User: What chemical problem does this site on a MarR family transcriptional regulator pose for a small helical binder?

Model: The binder has to cover greasy helical surfaces, rich in leucine and aromatic rings, while satisfying the charged side chains and exposed backbone among them. The structures and effects discussed here come from computational prediction and may not reflect real binding.

User: The target sequence is MNIEQPNYLDVEVLKQFRIVFRSVRKHFQSVEQELGMSGAQLWALSEIDAQPGLTLSVLAKAMSLHQSTTSNLVEKLVSSGLVERKRSSQDARSVRLYPTQYGVDKLSLAPHPVKGLLPDALGRLPAPALARLHESLSALLDTMSQLELDAGESNPLSDH

The starting binder, our first reference, is SREELIRQILIKLIKIGVRILMRRKKNGEEEDTEDIKEFVKFLWGSTAMIGNVEEVRKQFSDEELDFISSLFQ

The two are predicted to dock like this:
């Protein structure tokens, strides 16, 4: 067997995935160090700034996270002085979330847009390259599913 | 559309990362997974910010959504 074709290409593709994972992580580590907050906190803060006065339930839906997870993020933002809670004068049980001026100032230092490195890069690819990438990722996911079935697993994403 | 294609690529990348992480957790092989965890977390946020969050959520199982949420704790 020729070692240049199948084995070299497999190794090169795995190296490419590692580079992408590491580049995304490095980008956000740099942002986090500059701002002194986690990427998740930055995301939550940006959602609150985009819709001041939203409730925890609305924020959790916007972030597609469990309400308990979202509550923990908000608590960190409040304790850091980036967000404040206000009770409605008409319904004291209704708590609404607002960015503080400190939070707005911190957000203004964030890279723009906050979406991240990879969506921007994908947006710059030629359309044929983007389509081929989509096809290849579909094939990879299908292959991973088949390997899990061959190993006797009952569900590729769930064992119980 | 171009935006929909990008969204689907991001979803597939998230699924690959989640599948790797859930398998490693099941097998007790969680060393050197921090890059993948951060990758999944950032892509989840990026994908949600693009919009159409309800359609994105439909493409994941409840177990996957619970796992993704646990990464943010």
């Amino acid at each position: 067997m020729n070692i240049e074709q199948p084995n070299y290409l497999d190794v090169e593709v795995l190296k490419q995935f590692r580079i992408v994972f590491r580049s995304v992580r490095k980008h956000f580590q740099s942002v986090e160090q500059e701002l002194g907050m986690s990427g998740a906190q930055l995301w939550a803060l940006s959602e609150i700034d985009a819709q001041p006065g939203l409730t925890l339930s609305v924020l959790a839906k916007a972030m597609s996270l469990h309400q308990s997870t979202t509550s923990n993020l908000v608590e960190k933002l409040v304790s850091s002085g980036l967000v404040e809670r206000k009770r409605s004068s008409q319904d004291a049980r209704s708590v609404r979330l607002y960015p503080t001026q400190y939070g707005v100032d911190k957000l203004s230092l964030a890279p723009h847009p906050v979406k991240g490195l990879l969506p921007d890069a994908l947006g710059r690819l030629p359309a044929p390259a983007l389509a081929r990438l989509h096809e290849s990722l579909s094939a990879l996911l299908d292959t991973m599913s088949q390997l899990e079935l061959d190993a006797g697993e009952s569900n590729p994403l769930s064992d119980h | 559309s171009r935006e929909e294609l990008i969204r689907q690529i991001l979803i597939k990348l998230i699924k690959i990362g989640v599948r790797i992480l859930m398998r490693r957790k099941k097998n007790g092989e969680e060393e050197d997974t921090e890059d993948i965890k951060e990758f999944v977390k950032f892509l989840w946020g990026s994908t949600a910010m693009i919009g159409n969050v309800e359609e994105v959520r439909k493409q994941f199982s409840d177990e996957e959504l619970d796992f993704i949420s646990s990464l943010f704790q």

Does lysine in place of the binder's Arg23 leave the target bound more firmly?

Model: No, it is predicted to be bound just as firmly. Arg23, on the first helix, only grazes the target's Glu148 and Glu153, and lysine makes no lasting contact, so there seems little to lose.

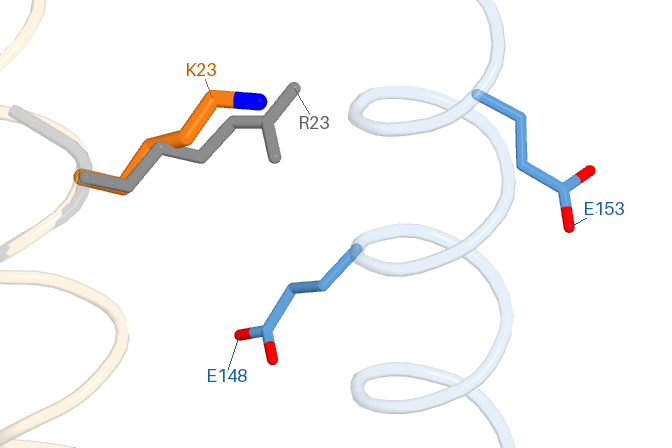
Lysine in place of Arg23 near Glu148 and Glu153, with the old side chain gray, the new one orange and target residues blue. Only one of the repeated predictions is pictured each time, with dashes for its possible hydrogen bonds; the discussion ignores those that don't recur across predictions.

User: With arginine in place of Phe72, would the complex be more or less stable?

Model: Less stable, by prediction. Phe72, on the fourth helix, rests against the target's Ala40, Trp43 and Leu65, whereas arginine merely brushes Leu65. The binder's Trp44 and Asp66 also lose hydrogen bonds. A charged group probably suits this nonpolar patch poorly.

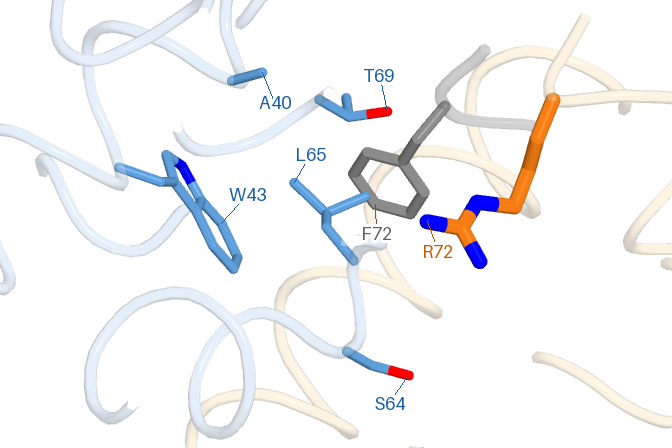
Arginine in place of Phe72, with target Ala40, Trp43 and Leu65.

User: Is the interaction likely to be reinforced by asparagine in place of Gln73?

Model: No, it is likely left as is. The shorter amide at the binder's tip forms a hydrogen bond to the target's Thr69, which glutamine hardly reaches, but the binder's Leu10 loses touch with target Leu118.

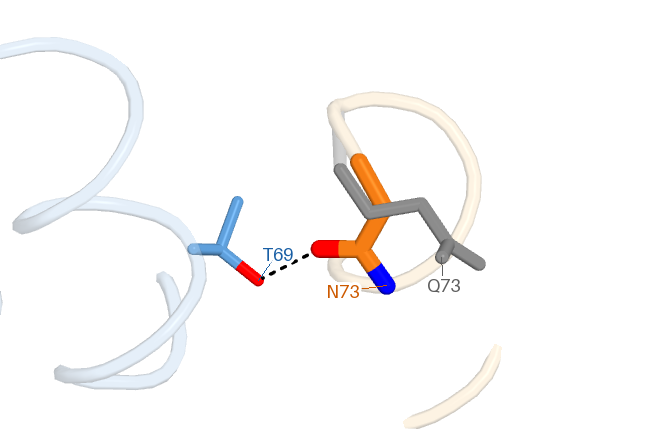
Asparagine in place of Gln73, with target Thr69.

User: Imagine a variant with leucine in place of Ile6, valine in place of Ile16 and methionine in place of Phe72. How would its affinity compare?

Model: Predicted affinity is lower than the reference's. Position 6 loses the target's Leu130, the smaller valine loses Leu140 and Met144, and methionine keeps only Leu65. All three thin the nonpolar packing, so this variant cannot assign the blame.

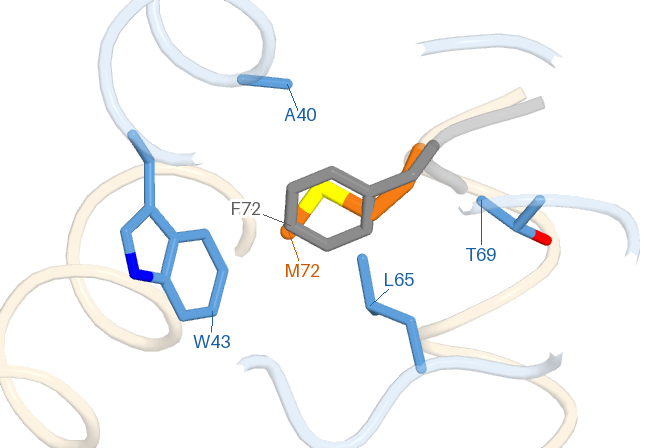
Methionine in place of Phe72, with target Ala40, Trp43 and Leu65.

User: Does aspartate in place of Ser69 strengthen the binder's hold?

Model: Yes, it strengthens predicted binding, and this variant becomes the reference. Like serine, aspartate on the fourth helix forms hydrogen bonds to the target's Thr69 and the backbone of His66, but it also lies against Leu65 and Thr69. A snugger fit with those bonds preserved may explain the gain.

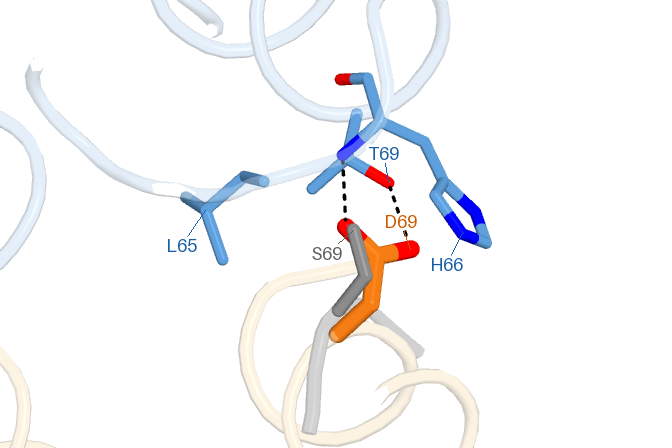
Aspartate in place of Ser69, with target Leu65, His66 and Thr69.

User: Is the target held more firmly with glutamine in place of Leu10?

Model: No, about as firmly in the model. Both side chains lean on the target's Leu122 from the first helix, so glutamine's methylene groups may supply enough nonpolar surface.

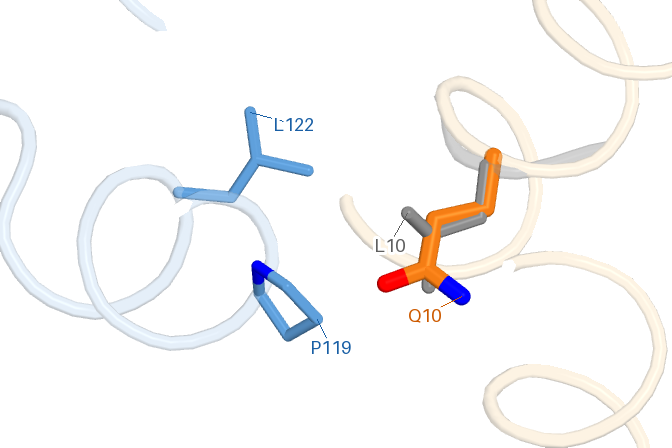
Glutamine in place of Leu10, with target Pro119 and Leu122.

User: What happens to the complex's stability with leucine in place of Lys12, asparagine in place of Phe42 and arginine in place of Met49?

Model: The computed complex is about equally stable. Leucine loses the target's His134 and Leu141. On the second helix, asparagine keeps Val24 and Phe28 but loses Val114, Lys115 and Pro119, while arginine stays on Trp43 and trades packing against Val114 for a hydrogen bond to its backbone. Gains and losses may offset each other.

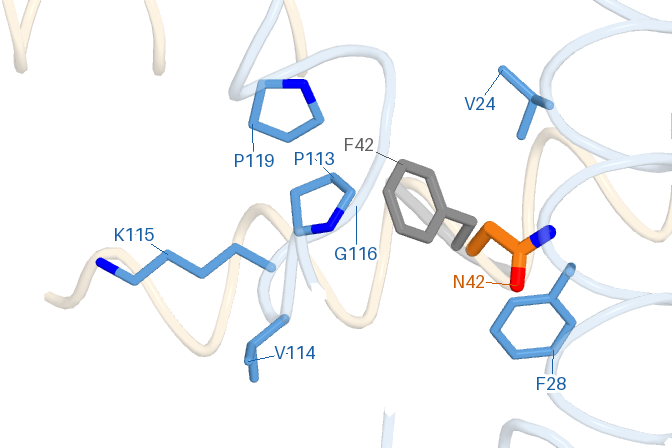
Asparagine in place of Phe42, with target Val24, Phe28, Val114, Lys115 and Pro119.

User: Would leucine in place of Gln8, histidine in place of Lys12 and isoleucine in place of Phe72 reinforce the interaction?

Model: No, they likely undermine it. Position 8 still only skims the target's His134, and histidine loses that residue. Isoleucine touches Leu65 and Thr69 but leaves Ala40 and Trp43. Given the earlier variants, the missing ring is a plausible cause, though it is not isolated here.

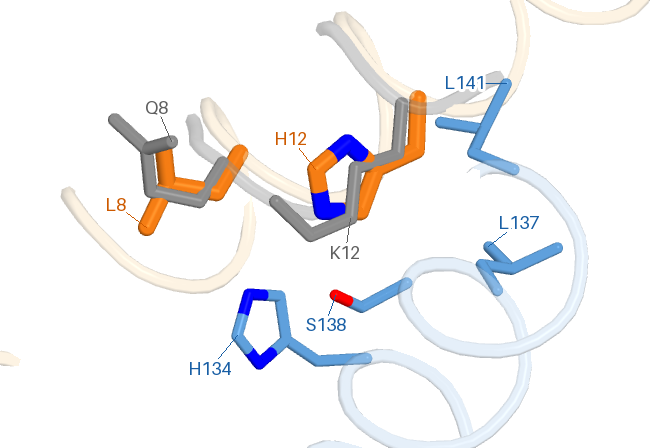
Histidine in place of Lys12 and leucine in place of Gln8, with target His134, Leu137, Ser138 and Leu141.

User: Suppose the only change is serine in place of Gln8. How does affinity compare?

Model: Expected affinity is roughly unchanged. Serine forms a hydrogen bond to the target's His134, which glutamine scarcely meets. Such a bond at the interface's edge may only replace one to water.

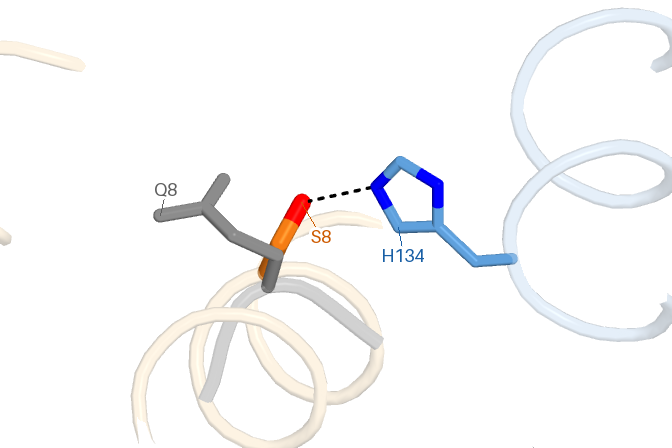
Serine in place of Gln8, with target His134.

User: Do methionine in place of Ala48, proline in place of Val53 and glutamate in place of Asp66 strengthen binding?

Model: Yes, the model expects stronger binding, and all three carry into the new reference. Methionine keeps alanine's contact with the target's Trp43 and extends to Ser64. Glutamate retains the hydrogen bond to His66 and also packs against it. Proline, on the third helix, stays as peripheral as valine. The longer side chains may fill spare room, but no change can be credited alone.

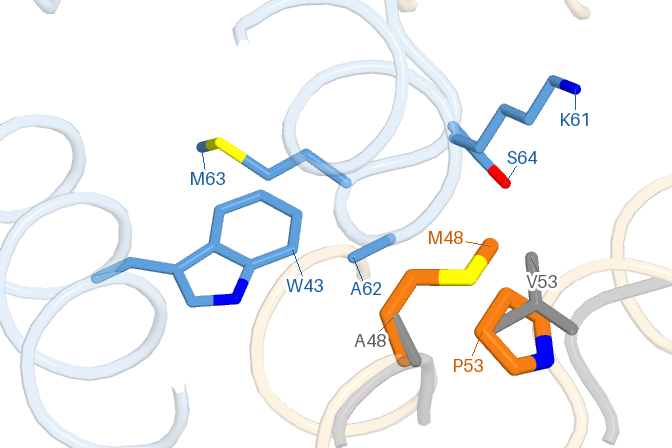
Methionine in place of Ala48 and proline in place of Val53, with target Trp43, Lys61, Ala62 and Ser64.

User: I'm curious whether phenylalanine in place of Ile36, tyrosine in place of Phe39 and glutamine in place of Phe72 give a firmer hold.

Model: No, the predicted hold is far less firm. Position 36 still meets the target's Phe21, but tyrosine loses Leu118 and glutamine loses Ala40 and Trp43. The salt bridge from binder Asp35 to target Arg22 also goes. Adding polar groups at two greasy patches may compound the cost.

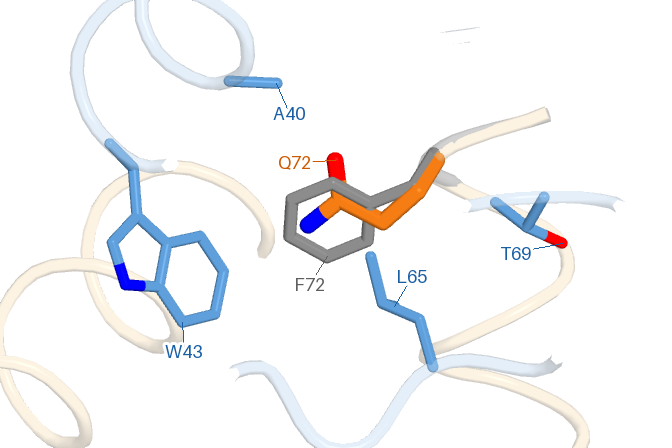
Glutamine in place of Phe72, with target Ala40, Trp43 and Leu65.

User: Would phenylalanine in place of Leu13 make the complex more or less stable?

Model: It is modelled as about equally stable. Leucine touches the target's Leu137, and the ring additionally reaches Phe17 and Leu118. The contacts do not explain why this brings no gain.

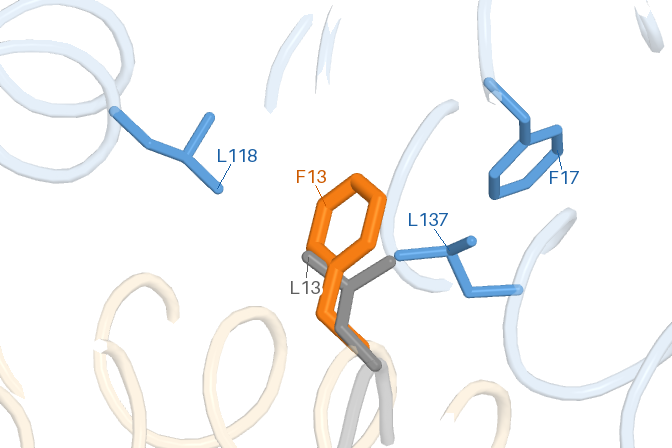
Phenylalanine in place of Leu13, with target Phe17, Leu118 and Leu137.

User: Are tyrosine in place of Arg2, leucine in place of Glu38 and lysine in place of Met48 likely to reinforce the interaction?

Model: No, it is likely undermined. Tyrosine preserves arginine's hydrogen bonds to the target backbone at Leu122, Gly123 and Leu125. Leucine removes a like charge near Glu32 and reaches Phe28. Lysine, however, abandons Trp43 and Ser64 for a salt bridge with Glu47, and binder Asp35 again loses target Arg22. Those losses may outweigh the gains, though the changes are not separated.

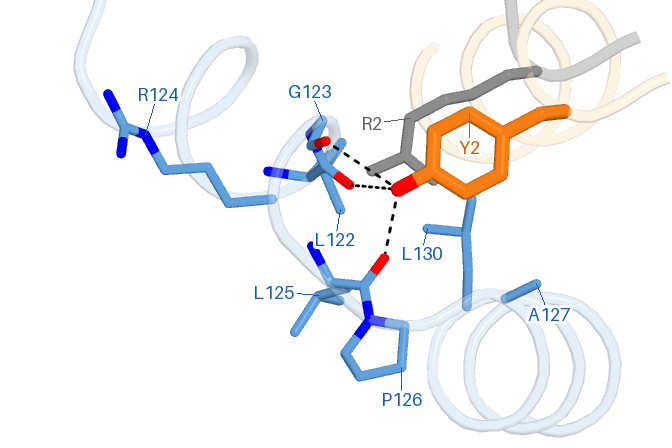
Tyrosine in place of Arg2, with target Leu122, Gly123, Leu125, Ala127 and Leu130.

User: Picture the reference with threonine in place of Lys26. How would its affinity compare?

Model: Predicted affinity is comparable. Neither side chain, late in the first helix, keeps a contact with the target, which probably explains the indifference.

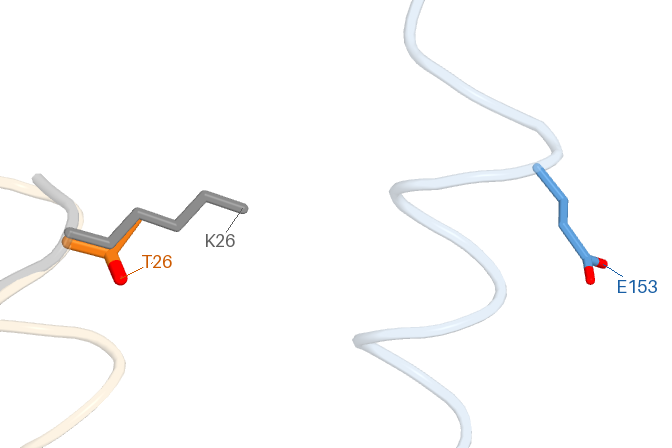
Threonine in place of Lys26, with target Glu153.

User: Does phenylalanine in place of Glu64 tighten the binder's grip?

Model: No, computed binding stays roughly where it was. Glutamate has no settled partner, while the ring meets Leu157 and Asp159 in the target's tail. Meanwhile binder Arg19 loses target Leu141, and a potentially mobile tail may offer little anchorage.

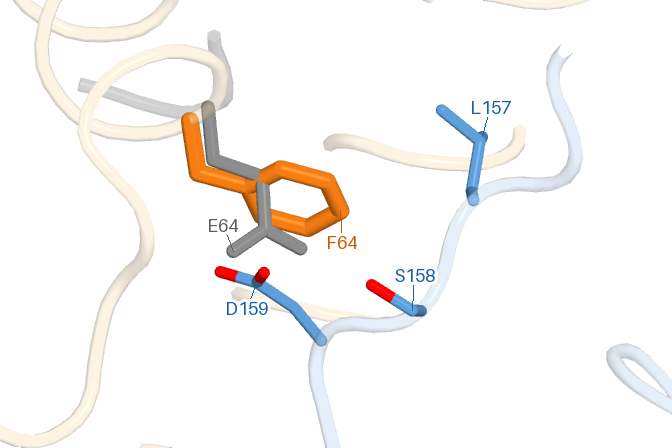
Phenylalanine in place of Glu64, with target Leu157, Ser158 and Asp159.

User: Does glycine in place of Asp69 leave the target more firmly bound?

Model: No, less firmly, according to the prediction. The hydrogen bonds to the target's His66 backbone and Thr69 disappear, leaving only glancing contact with Leu65 and Thr69. Glycine may also loosen the helix.

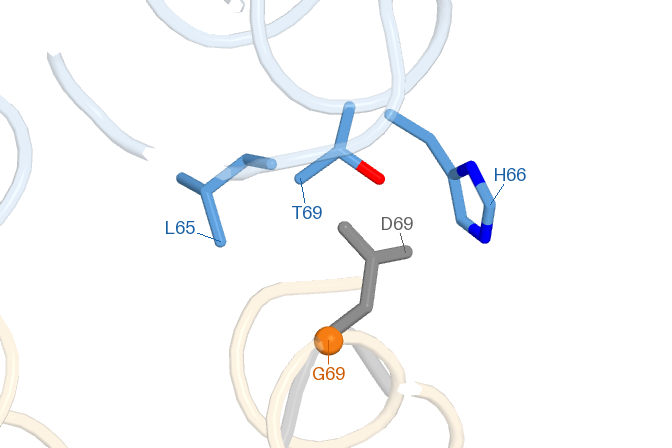
Glycine in place of Asp69, with target Leu65, His66 and Thr69.

User: With just methionine in place of Phe72, is the complex more or less stable?

Model: It is expected to be less stable. Methionine keeps the target's Leu65 but loses Ala40 and Trp43. With the change now isolated, being nonpolar appears insufficient, and the ring's broad, flat shape probably matters.

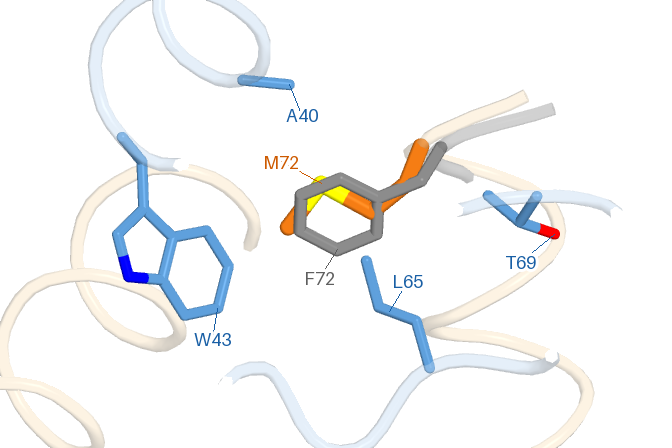
Methionine in place of Phe72, with target Ala40, Trp43 and Leu65.

User: Is the interaction reinforced by phenylalanine in place of Arg19, alanine in place of Phe42 and threonine in place of Ser61?

Model: No, it is likely left as is. Phenylalanine gives up hydrogen bonds to the target's Ser145 and Leu141 backbone, lying against Met144 and Glu148 instead. Alanine keeps only Phe28, and loop position 61 stays clear of the target. A new salt bridge from binder Arg23 to target Glu148 may partly compensate.

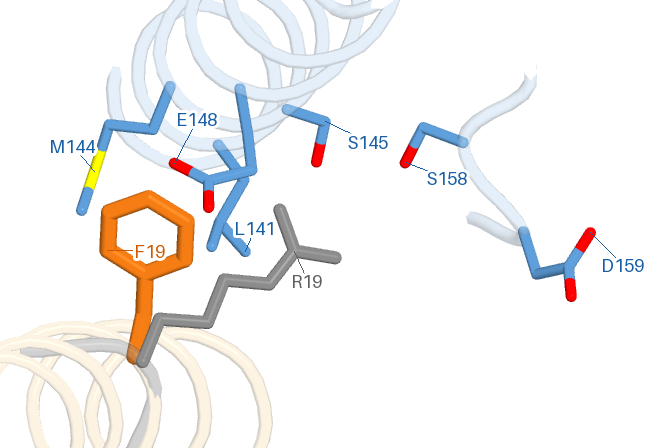
Phenylalanine in place of Arg19, with target Leu141, Met144, Ser145 and Glu148.

User: Imagine leucine in place of Lys26, glutamine in place of Glu64 and leucine in place of Phe72. How would affinity compare?

Model: Predicted affinity is far lower than the reference's. Positions 26 and 64 have no stable target contact before or after, while leucine at 72 keeps Leu65 but loses Ala40 and Trp43. That points toward the missing ring, although the contacts do not account for so large a drop.

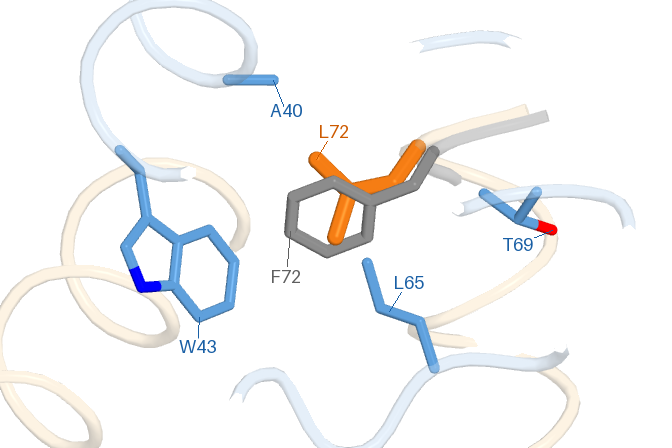
Leucine in place of Phe72, with target Ala40, Trp43 and Leu65.

User: Which design comes out best overall?

Model: The one combining Met48, Pro53, Glu66 and Asp69. It has a confidently modelled interface and is predicted to bind better than the start.

Its sequence is SREELIRQILIKLIKIGVRILMRRKKNGEEEDTEDIKEFVKFLWGSTMMIGNPEEVRKQFSDEELEFIDSLFQ

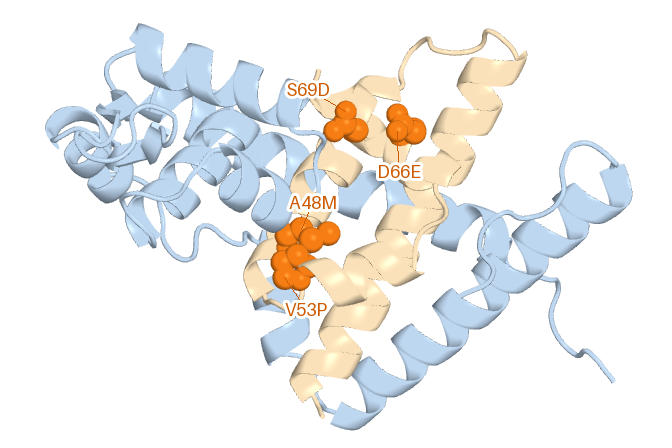
The whole final complex, with the target pale blue, the binder pale orange and side chains that differ from the start as orange spheres.

User: What does this target want from a binder?

Model: The predictions favor nonpolar side chains at binder positions 5, 6, 9, 13 and 16, along the target surface from Leu122 to Met144, with Arg2 bonding to backbone at one end. On the second helix, Ile36 and Phe39 cover target Phe21, Asp35 pairs with Arg22 and Arg25, and Trp44 and Met48 meet Trp43. Many of these are retained without being tested singly.

The clearest preferences are phenylalanine at 72, against target Ala40, Trp43 and Leu65, and aspartate at 69, which both packs and forms hydrogen bonds around His66 and Thr69. Methionine at 48 and glutamate at 66 are favored as part of a group with proline at 53. Positions 8, 10, 23, 26, 64 and 73 tolerate the single changes tried.

The predictions argue against replacing the ring at 72 with an aliphatic or polar side chain, against glycine at 69 and, less certainly, against lysine at 48 or tyrosine at 39. Extra contacts at the rim offer little expected gain.